# Designing an antibody Fv against an IclR-ED domain-containing protein

The target is an IclR-ED domain-containing protein from Agrobacterium rosae.

Target sequence: MWSTGLPSRSTGPAIIHQVKAFYIRTEGNHLCVVRSRVNRNHSCFVDVGVSVSLSHGGSAASVLQAYSEPDNPLFQDVRENGYSITRGERLRHYASISIPLFDADRTFLGALTISALSVDATNEDFFGFADLLLERFNDPGLRRGLSSGFQD

Starting heavy chain (HC) and light chain (LC), each numbered sequentially: VH: QVQLVQSGAEVKETGESLNISCKVSGNIFSFLWYSWVRQMPGNGLEWMGRIYPLDSEINYRPSFQGHVTISADKSTSTAYLQWRSLKASDTAMYYCARAFPAVPTPGRQTFALNIWGQGTMVTVSS VL: EIVMTQSPLTLPVTPGAPASISCRSSQSLLHSNGYNFLDWYLQKPGQSPQLLIYLASYRASGVPDRFSGSGSGTDFTLKISRVEAEDVGVYYCMQSLEGEDFGQGTRLEIK

Modelled complex:
């Protein structure tokens, strides 16, 4: 279940405020399906159900395009790395990592994204955040399917 | 950038155990597949198996199943290849390599090996 | 296990000339999703293998456009439009549809 049950913004021993979200592609946009709660003073702007153009950039947009446009050379590095990290593309002071999620049939579902203030998190921090988030899902079918968690 | 750094060369005798490692840095570890590939002296490449560290799903080439063990430690971002009892025919270069999900396809992820370790030479004498 | 057969096993080429390497599989590599699960690798002397082509025809990042892959089903070809000295090494095809199986390799040499 991915709705309001995402982990809090603050995780682990370093107190780095994080926003976790899952996005799917809707034509030329990305749609936030699930997001962790956002402190009112730290608006990471995309609410659940809000659709934002992929042209605004960011790690989620990069992943969504990489895995839905397999022939597009602009996103080949994202496909070859298996993630995207961007800084200041969508929101000037924010950075994020996004990773693709697949169902049990290995069909692309969407982008799992962790955002933080750019000054608070290094790329190495983001790799750690992503690994920890995946461990928390503890779903033996994560790469096999997460559809039930995203339909609510 | 992504690096797969393998443990150093090994000189062993028949019957000894061995554990060689592949440390991954600059990347997410648990959500990607890692393969081991053998290259015997003067010969081509031979796939041995792969692991998905998140849930420890392992696919072995049947000829290696039971002879080697593939494992991973998520806390250190390290994949392992292990023998309980080495044979002289295990003399070879061993590579670890990372697969990437190039195309989102129903029922199928790609296993193209786009990042390779530097190799670990294992020499087994009788 | 799918048998992968490469030809030729040794390919001497004049610098600047085109080269073509064939790979044949014992079973079709065409998945119902429309993709052929066939990859090409180059191992230069003293180096680890490097990915050149994936899914039969997609060039990996950083690979020069003189390399191209084609074919479907059981018959695949790697082409180099103009061979350069840096292209020397052993070329392997690999199927990734059922487990993974490498071809025996094609050694490209400058003559």
């Amino acid at each position: 279940m991915w709705s309001t049950g995402l982990p809090s913004r603050s995780t682990g021993p370093a107190i780095i405020h994080q926003v976790k979200a899952f996005y799917i592609r809707t034509e030329g946009n990305h749609l936030c399906v699930v997001r962790s709660r956002v402190n009112r003073n730290h608006s990471c702007f995309v609410d659940v159900g809000v659709s934002v153009s992929l042209s605004h950039g960011g790690s989620a947009a990069s992943v969504l395009q990489a895995y839905s446009e397999p022939d597009n050379p602009l996103f080949q590095d994202v496909r070859e790395n298996g993630y995207s990290i961007t800084r200041g593309e969508r929101l000037r002071h924010y950075a994020s990592i996004s990773i693709p999620l697949f169902d049990a049939d290995r069909t692309f579902l969407g982008a799992l994204t962790i955002s933080a203030l750019s000054v608070d998190a290094t790329n190495e921090d983001f790799f750690g955040f992503a690994d920890l988030l995946l461990e928390r899902f503890n779903d033996p079918g994560l790469r096999r399917g997460l559809s039930s968690g995203f339909q609510d | 950038q992504v690096q797969l750094v393998q443990s150093g060369a090994e000189v062993k005798e028949t019957g000894e155990s061995l554990n060689i490692s592949c440390k991954v840095s600059g990347n997410i570890f648990s959500f990607l597949w890692y393969s081991w590939v053998r290259q015997m002296p003067g010969n081509g490449l031979e796939w041995m198996g792969r692991i998905y560290p998140l849930d420890s799903e392992i696919n072995y080439r049947p000829s290696f199943q039971g002879h080697v063990t593939i494992s991973a430690d998520k806390s250190t971002s390290t994949a392992y290849l292990q023998w309980r009892s080495l044979k002289a025919s295990d003399t070879a270069m061993y590579y670890c390599a990372r697969a990437f999900p190039a195309v989102p396809t129903p029922g199928r992820q790609t296993f193209a090996l786009n990042i390779w370790g530097q190799g670990t030479m294992v020499t087994v004498s009788s | 296990e799918i048998v992968m057969t490469q030809s030729p096993l040794t390919l001497p080429v004049t610098p600047g000339a085109p080269a073509s390497i064939s790979c044949r599989s014992s079973q079709s590599l065409l998945h119902s999703n429309g993709y052929n699960f066939l990859d090409w690798y180059l191992q230069k002397p003293g180096q680890s293998p490097q990915l050149l082509i994936y899914l039969a025809s997609y060039r990996a990042s950083g690979v020069p456009d003189r390399f191209s892959g084609s074919g479907s089903g059981t018959d695949f070809t790697l082409k180099i439009s103009r061979v350069e000295a840096e292209d020397v090494g052993v070329y392997y095809c690999m199927q990734s549809l059922e487990g993974e199986d490498f071809g025996q390799g094609t050694r490209l040499e400058i003559k």

All structures and binding outcomes described here are computed predictions, not laboratory measurements.

## The heavy-chain loops and CDR-L2

Is the combination of HC F29I, R98S and G107M an upgrade? No, it is predicted to be a large downgrade. In the starting design, our first template, the HC Phe29 backbone hydrogen-bonds to target Asp131, HC Arg98 bonds to the target Glu80 backbone, and HC Gly107 grazes the target's Asp105–Thr107 loop. Serine may be too short to replace the arginine, but the variant cannot be placed reliably, so the cause stays open.

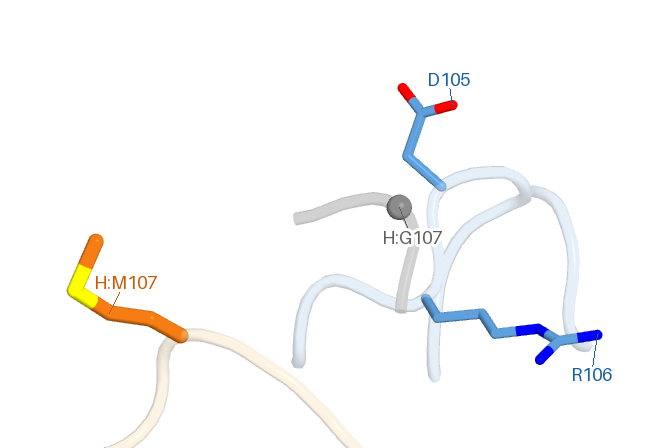
HC G107M is laid onto the earlier pose near target Asp105 and Arg106, with the old residue gray, the new one orange and target residues blue. Here and below, any dashes link polar atoms that lie close in one sampled model; only those that persist from model to model count as bonds in the text.

Should we keep, cut or shrug at HC F100Y with LC Y58E and S61D? Cut; predicted binding worsens sharply. In the template, HC Phe100 and LC Ser61 meet target Glu80, while LC Tyr58 hydrogen-bonds to target Asp71. No dependable pose emerges for the variant, plausibly because its two new carboxylates would face an already acidic patch.

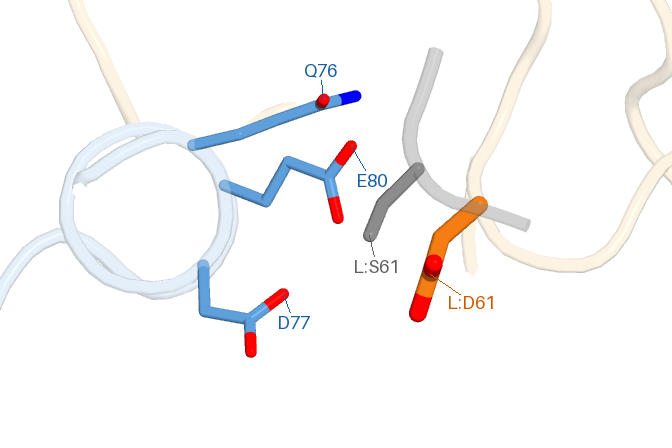
LC S61D is shown with target Gln76, Asp77 and Glu80.

## The light-chain loops and neighboring CDR-H3

Do LC L97Y and E98S strengthen or weaken the complex? They strengthen it in the model, and both enter the template. Neither position holds a steady target contact before or after, although HC Ala102 now rests against target Phe102. Direct contacts do not explain the gain.

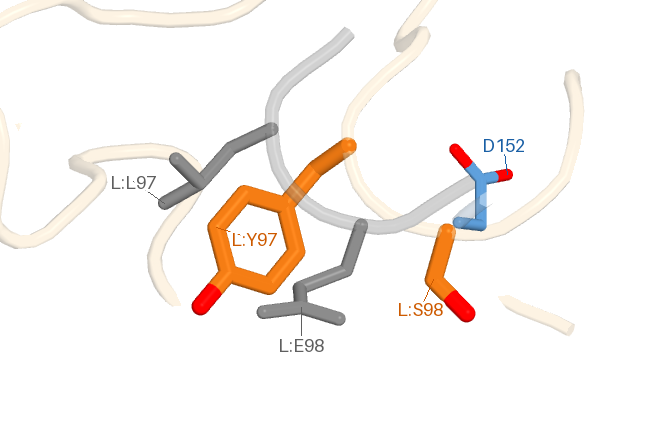
LC L97Y and E98S are shown with target Asp152.

Are HC T110S and F111Y with LC Y58R an upgrade? Yes, a predicted upgrade, and all three carry forward. LC Tyr58 only brushes target Asp71 in the template, whereas arginine forms a salt bridge with it and bonds to the target Pro70 backbone, despite the like charge of nearby target Arg79. HC 111 goes from grazing target Phe150 to packing against target Arg106, and HC 110 still has no lasting contact. The pose shifts, adding a bond from LC Tyr54 to target Glu80. Charge pairing probably helps, though it is not isolated here.

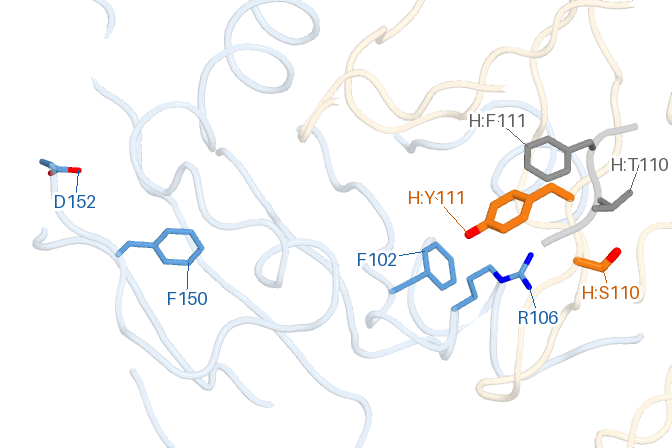
HC F111Y and T110S are shown with target Phe102, Arg106, Phe150 and Asp152.

## CDR-H1, CDR-H3 and the CDR-L2 region

What is the call on HC N27D and Q109L: keep, cut or indifferent? Cut; computed binding is much worse. HC Asn27 bonds to the target Asn81 backbone and lies against target Tyr83, while aspartate, whose side chain lacks a hydrogen-bond donor, hardly reaches either. HC 109 leaves target Phe102 and Arg106 for Gly149 and Phe150. The HC Phe29 backbone bond to target Asp131 also disappears, and new contacts elsewhere apparently cannot compensate.

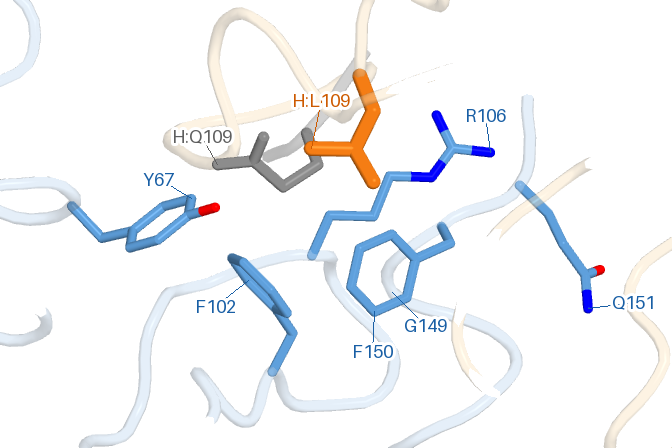
HC Q109L is shown with target Phe102, Arg106, Gly149 and Phe150.

Do HC S30R, F100Y and P104Q strengthen or weaken the complex? They greatly weaken the modelled complex, leaving its arrangement uncertain. In the template, HC Ser30 bonds to target Asp131 through both backbone and hydroxyl, HC Phe100 covers target Arg79 and Glu80, and HC Pro104 meets target Pro70 and Arg79. Arginine may not fit where serine does, despite its complementary charge, and losing proline may loosen the loop.

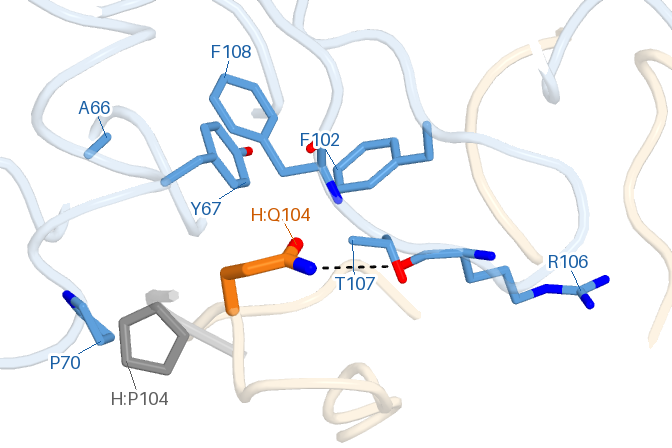
HC P104Q is shown with target Tyr67, Pro70 and Phe102.

Would HC G26D with V103Y be an upgrade? No, the prediction is a steep downgrade. HC Gly26 lightly touches target Tyr83, Glu124 and Phe127, and HC Val103 skims target Tyr67. Aspartate could repel that glutamate, and tyrosine could crowd the loop, but without a trustworthy pose for the variant these remain guesses.

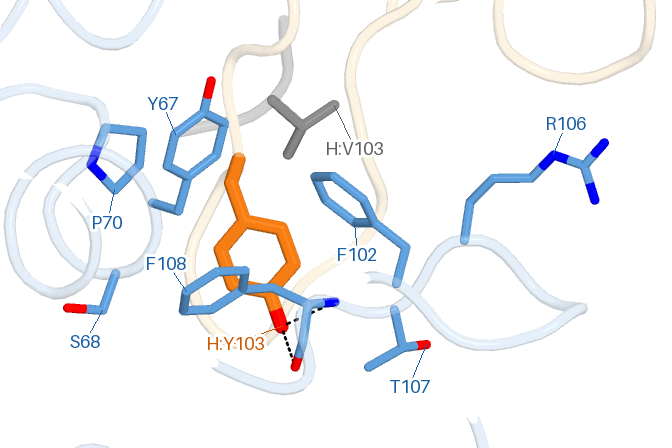
HC V103Y is shown with target Tyr67, Ser68, Pro70 and Phe102.

Keep, cut or indifferent on HC G107Q with the reversion LC R58Y? Cut; binding is expected to fall substantially. Tyrosine still hydrogen-bonds to target Asp71, but the salt bridge and the bond to target Pro70 vanish, as does the bond from LC Tyr54 to target Glu80. HC 107 only grazes the loop around target Thr107 either way. This supports a role for the arginine, although replacing glycine may also cost something.

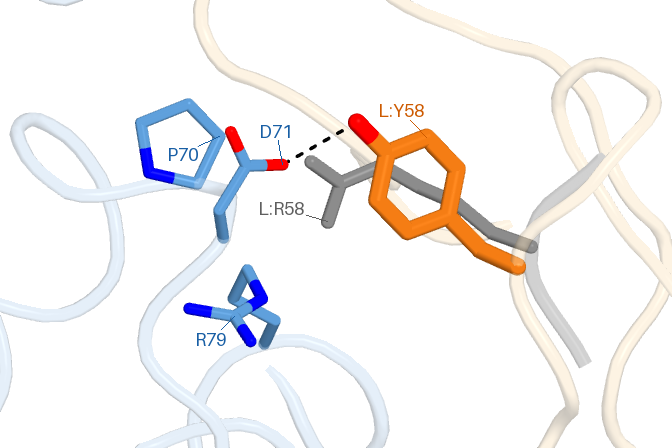
LC R58Y is shown with target Pro70, Asp71 and Arg79.

Is the complex stronger or weaker with HC S30Q and LC Y54Q? Far weaker, by prediction, with no reliable pose. The template uses HC Ser30 to hydrogen-bond to target Asp131, and the framework residue LC Tyr54 to reach target Glu80. Glutamine can donate hydrogen bonds too, so the difficulty may lie in reach and geometry.

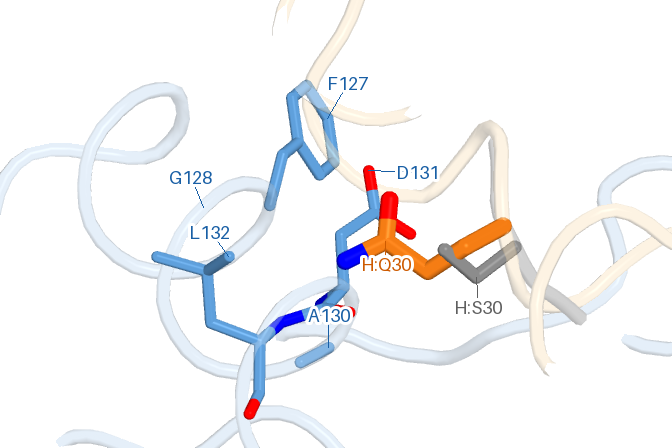
HC S30Q is laid onto the earlier pose near target Phe127, Ala130 and Asp131.

## CDR-H3 and CDR-L3

Do HC F100P, Q109G and N114D amount to an upgrade? No, to a major computed downgrade, with no convincing placement on the target. The substitutions remove the HC Phe100 ring that meets target Arg79 and Glu80, and the HC Gln109 side chain that meets target Phe102 and Arg106. HC Asn114 bonds to the target Glu80 backbone, where a negatively charged aspartate is probably a poor stand-in.

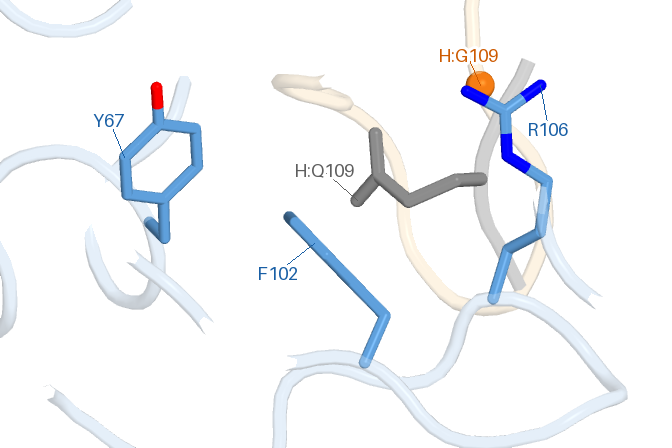
HC Q109G is shown with target Tyr67, Phe102 and Arg106.

How would you call HC P101I, P106G and Q109S: keep, cut or indifferent? Indifferent; predicted binding is about flat, so the template stands. HC Ile101 keeps proline's packing against target Phe102 but loses its backbone bond to target Tyr67. HC Gly106 gives up the contacts with target Phe108, and the shorter HC Ser109 leaves target Phe102 and scarcely reaches Arg106. Gains elsewhere, including HC Phe31 against target Pro100, may offset these losses.

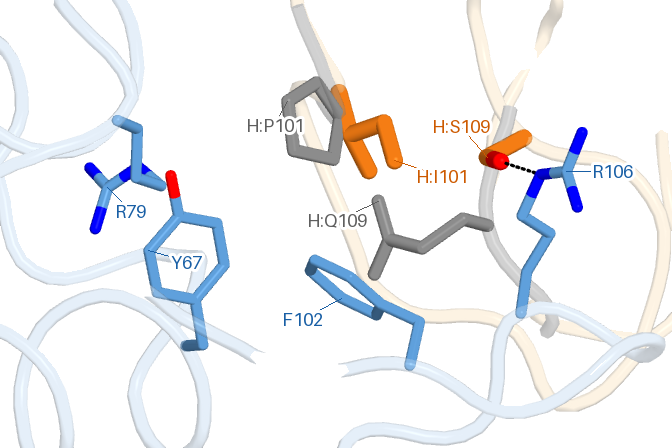
HC P101I and Q109S are shown with target Tyr67, Arg79, Phe102 and Arg106.

Does HC P101I strengthen or weaken the complex when paired with LC E100Y? The pair strengthens the modelled complex and joins the template. HC Ile101 again keeps target Phe102 and drops the bond to target Tyr67, while LC 100 has no steady contact in either form. As the pose shifts, HC Phe31 meets target Pro100, the HC Leu54 backbone bonds to target Asn138, and HC Lys74 forms a salt bridge with target Glu135. The benefit may come from this repositioning.

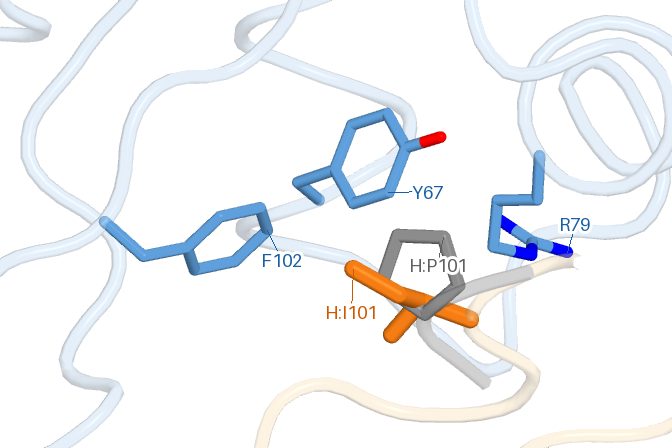
HC P101I is shown with target Tyr67, Arg79 and Phe102.

## Across the heavy-chain face and CDR-L3

Is HC I28Y with G107E an upgrade? No, it is a severe predicted downgrade, and the pose is unresolved. HC Ile28 nestles among target Tyr83, Ile97, Ile99, Phe127 and Ala130, a hydrophobic pocket that may be too tight for tyrosine. HC Gly107 now bonds backbone to backbone with target Asp105, where glutamate would add a like charge and restrict the loop.

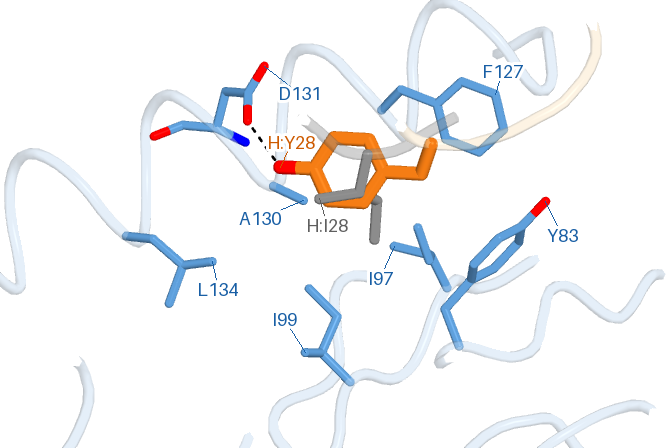
HC I28Y is shown with target Tyr83, Ile97, Ile99, Phe127 and Ala130.

Should HC A102D and LC G99V stay, go, or leave us indifferent? They go; computed binding drops heavily. HC Ala102 grazes target Arg79, yet aspartate finds no stable partner, and LC 99 has none before or after. Elsewhere, LC Tyr54 loses target Glu80 and LC Arg58 loses its packing against target Gln76, suggesting indirect damage to the light chain's grip.

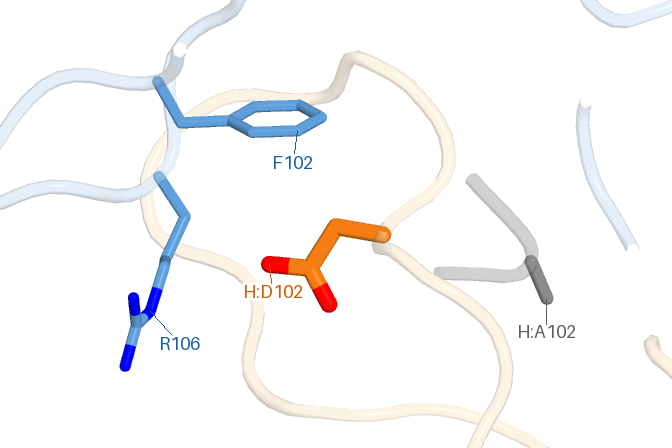
HC A102D is shown near target Phe102 and Arg106, with the old binder laid onto the new pose.

Do HC A102W, P104V and Y111H strengthen or weaken the complex? They weaken it markedly in the prediction. Tryptophan improves on alanine's light touch by packing against target Pro70 and Arg79. However, HC Val104 loses proline's contacts with target Tyr67 and Phe102, and HC His111 loses the bonds tyrosine now makes to the backbone of target Ser148 and Gly149. The added packing seems too little to cover these losses.

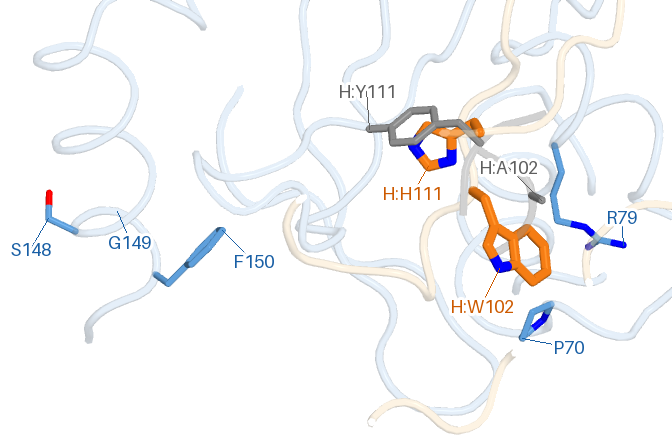
HC A102W and Y111H are shown with target Pro70, Arg79, Ser148 and Gly149.

Are HC L32N and R50T an upgrade? Yes, a predicted upgrade, and both are retained. HC 32 loses a faint contact with target Asn81, while HC 50 lies against target Phe150 as either arginine or threonine. HC Ile28 trades target Tyr83 for Asp131. A smaller, uncharged neighbor may suit the target's phenylalanine, but the contacts offer no clear explanation.

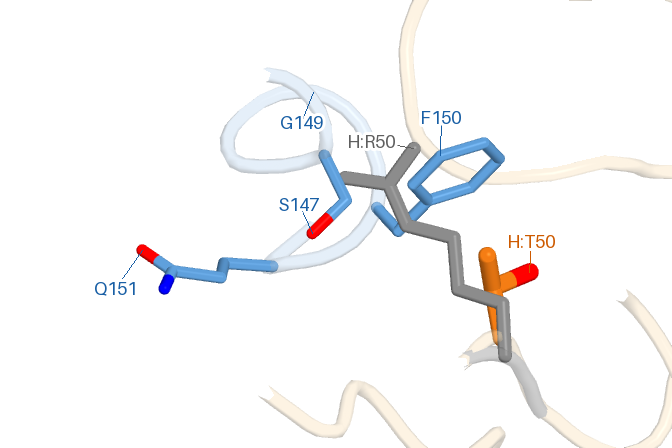
HC R50T is shown with target Ser147, Gly149, Phe150 and Gln151.

## The whole interface

The best design carries HC L32N, R50T, P101I, T110S and F111Y with LC Y58R, L97Y, E98S and E100Y. It is predicted to bind far better than the start, and its interface is modelled with confidence.

Final sequence: VH: QVQLVQSGAEVKETGESLNISCKVSGNIFSFNWYSWVRQMPGNGLEWMGTIYPLDSEINYRPSFQGHVTISADKSTSTAYLQWRSLKASDTAMYYCARAFIAVPTPGRQSYALNIWGQGTMVTVSS VL: EIVMTQSPLTLPVTPGAPASISCRSSQSLLHSNGYNFLDWYLQKPGQSPQLLIYLASRRASGVPDRFSGSGSGTDFTLKISRVEAEDVGVYYCMQSYSGYDFGQGTRLEIK

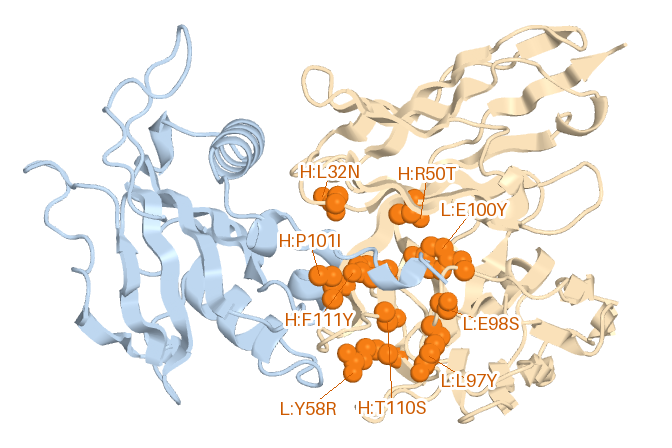
The final complex shows the target in pale blue and the binder in pale orange, with substituted side chains as orange spheres.

The predictions favor hydrogen-bond donors and a positive charge facing the target's acidic patch. LC Arg58 pairs with target Asp71, LC Tyr54 and Ser61 offer hydroxyls to target Glu80, and HC Arg98 and Asn114 hold that glutamate's backbone while HC Phe100 packs against it.

On the target's hydrophobic surface, they favor aliphatic HC Ile28 against target Ile97 and Phe127, and nonpolar HC Phe31 and Leu54 against target Leu134, with small, polar HC Ser30 bonding to target Asp131 alongside. Nonpolar HC Ile101 and Pro104 cover target Phe102, while flexible HC Gly107 and the longer, polar HC Gln109 engage target Asp105 and Arg106. In the final model, uncharged HC Thr50 and LC Tyr100 both meet target Phe150.

The predictions argue against adding carboxylates near the target's acidic residues, enlarging HC 28, 30 or 107, and stripping contact-making side chains from CDR-H3. Because every trial combines substitutions, these preferences are inferences from groups of changes.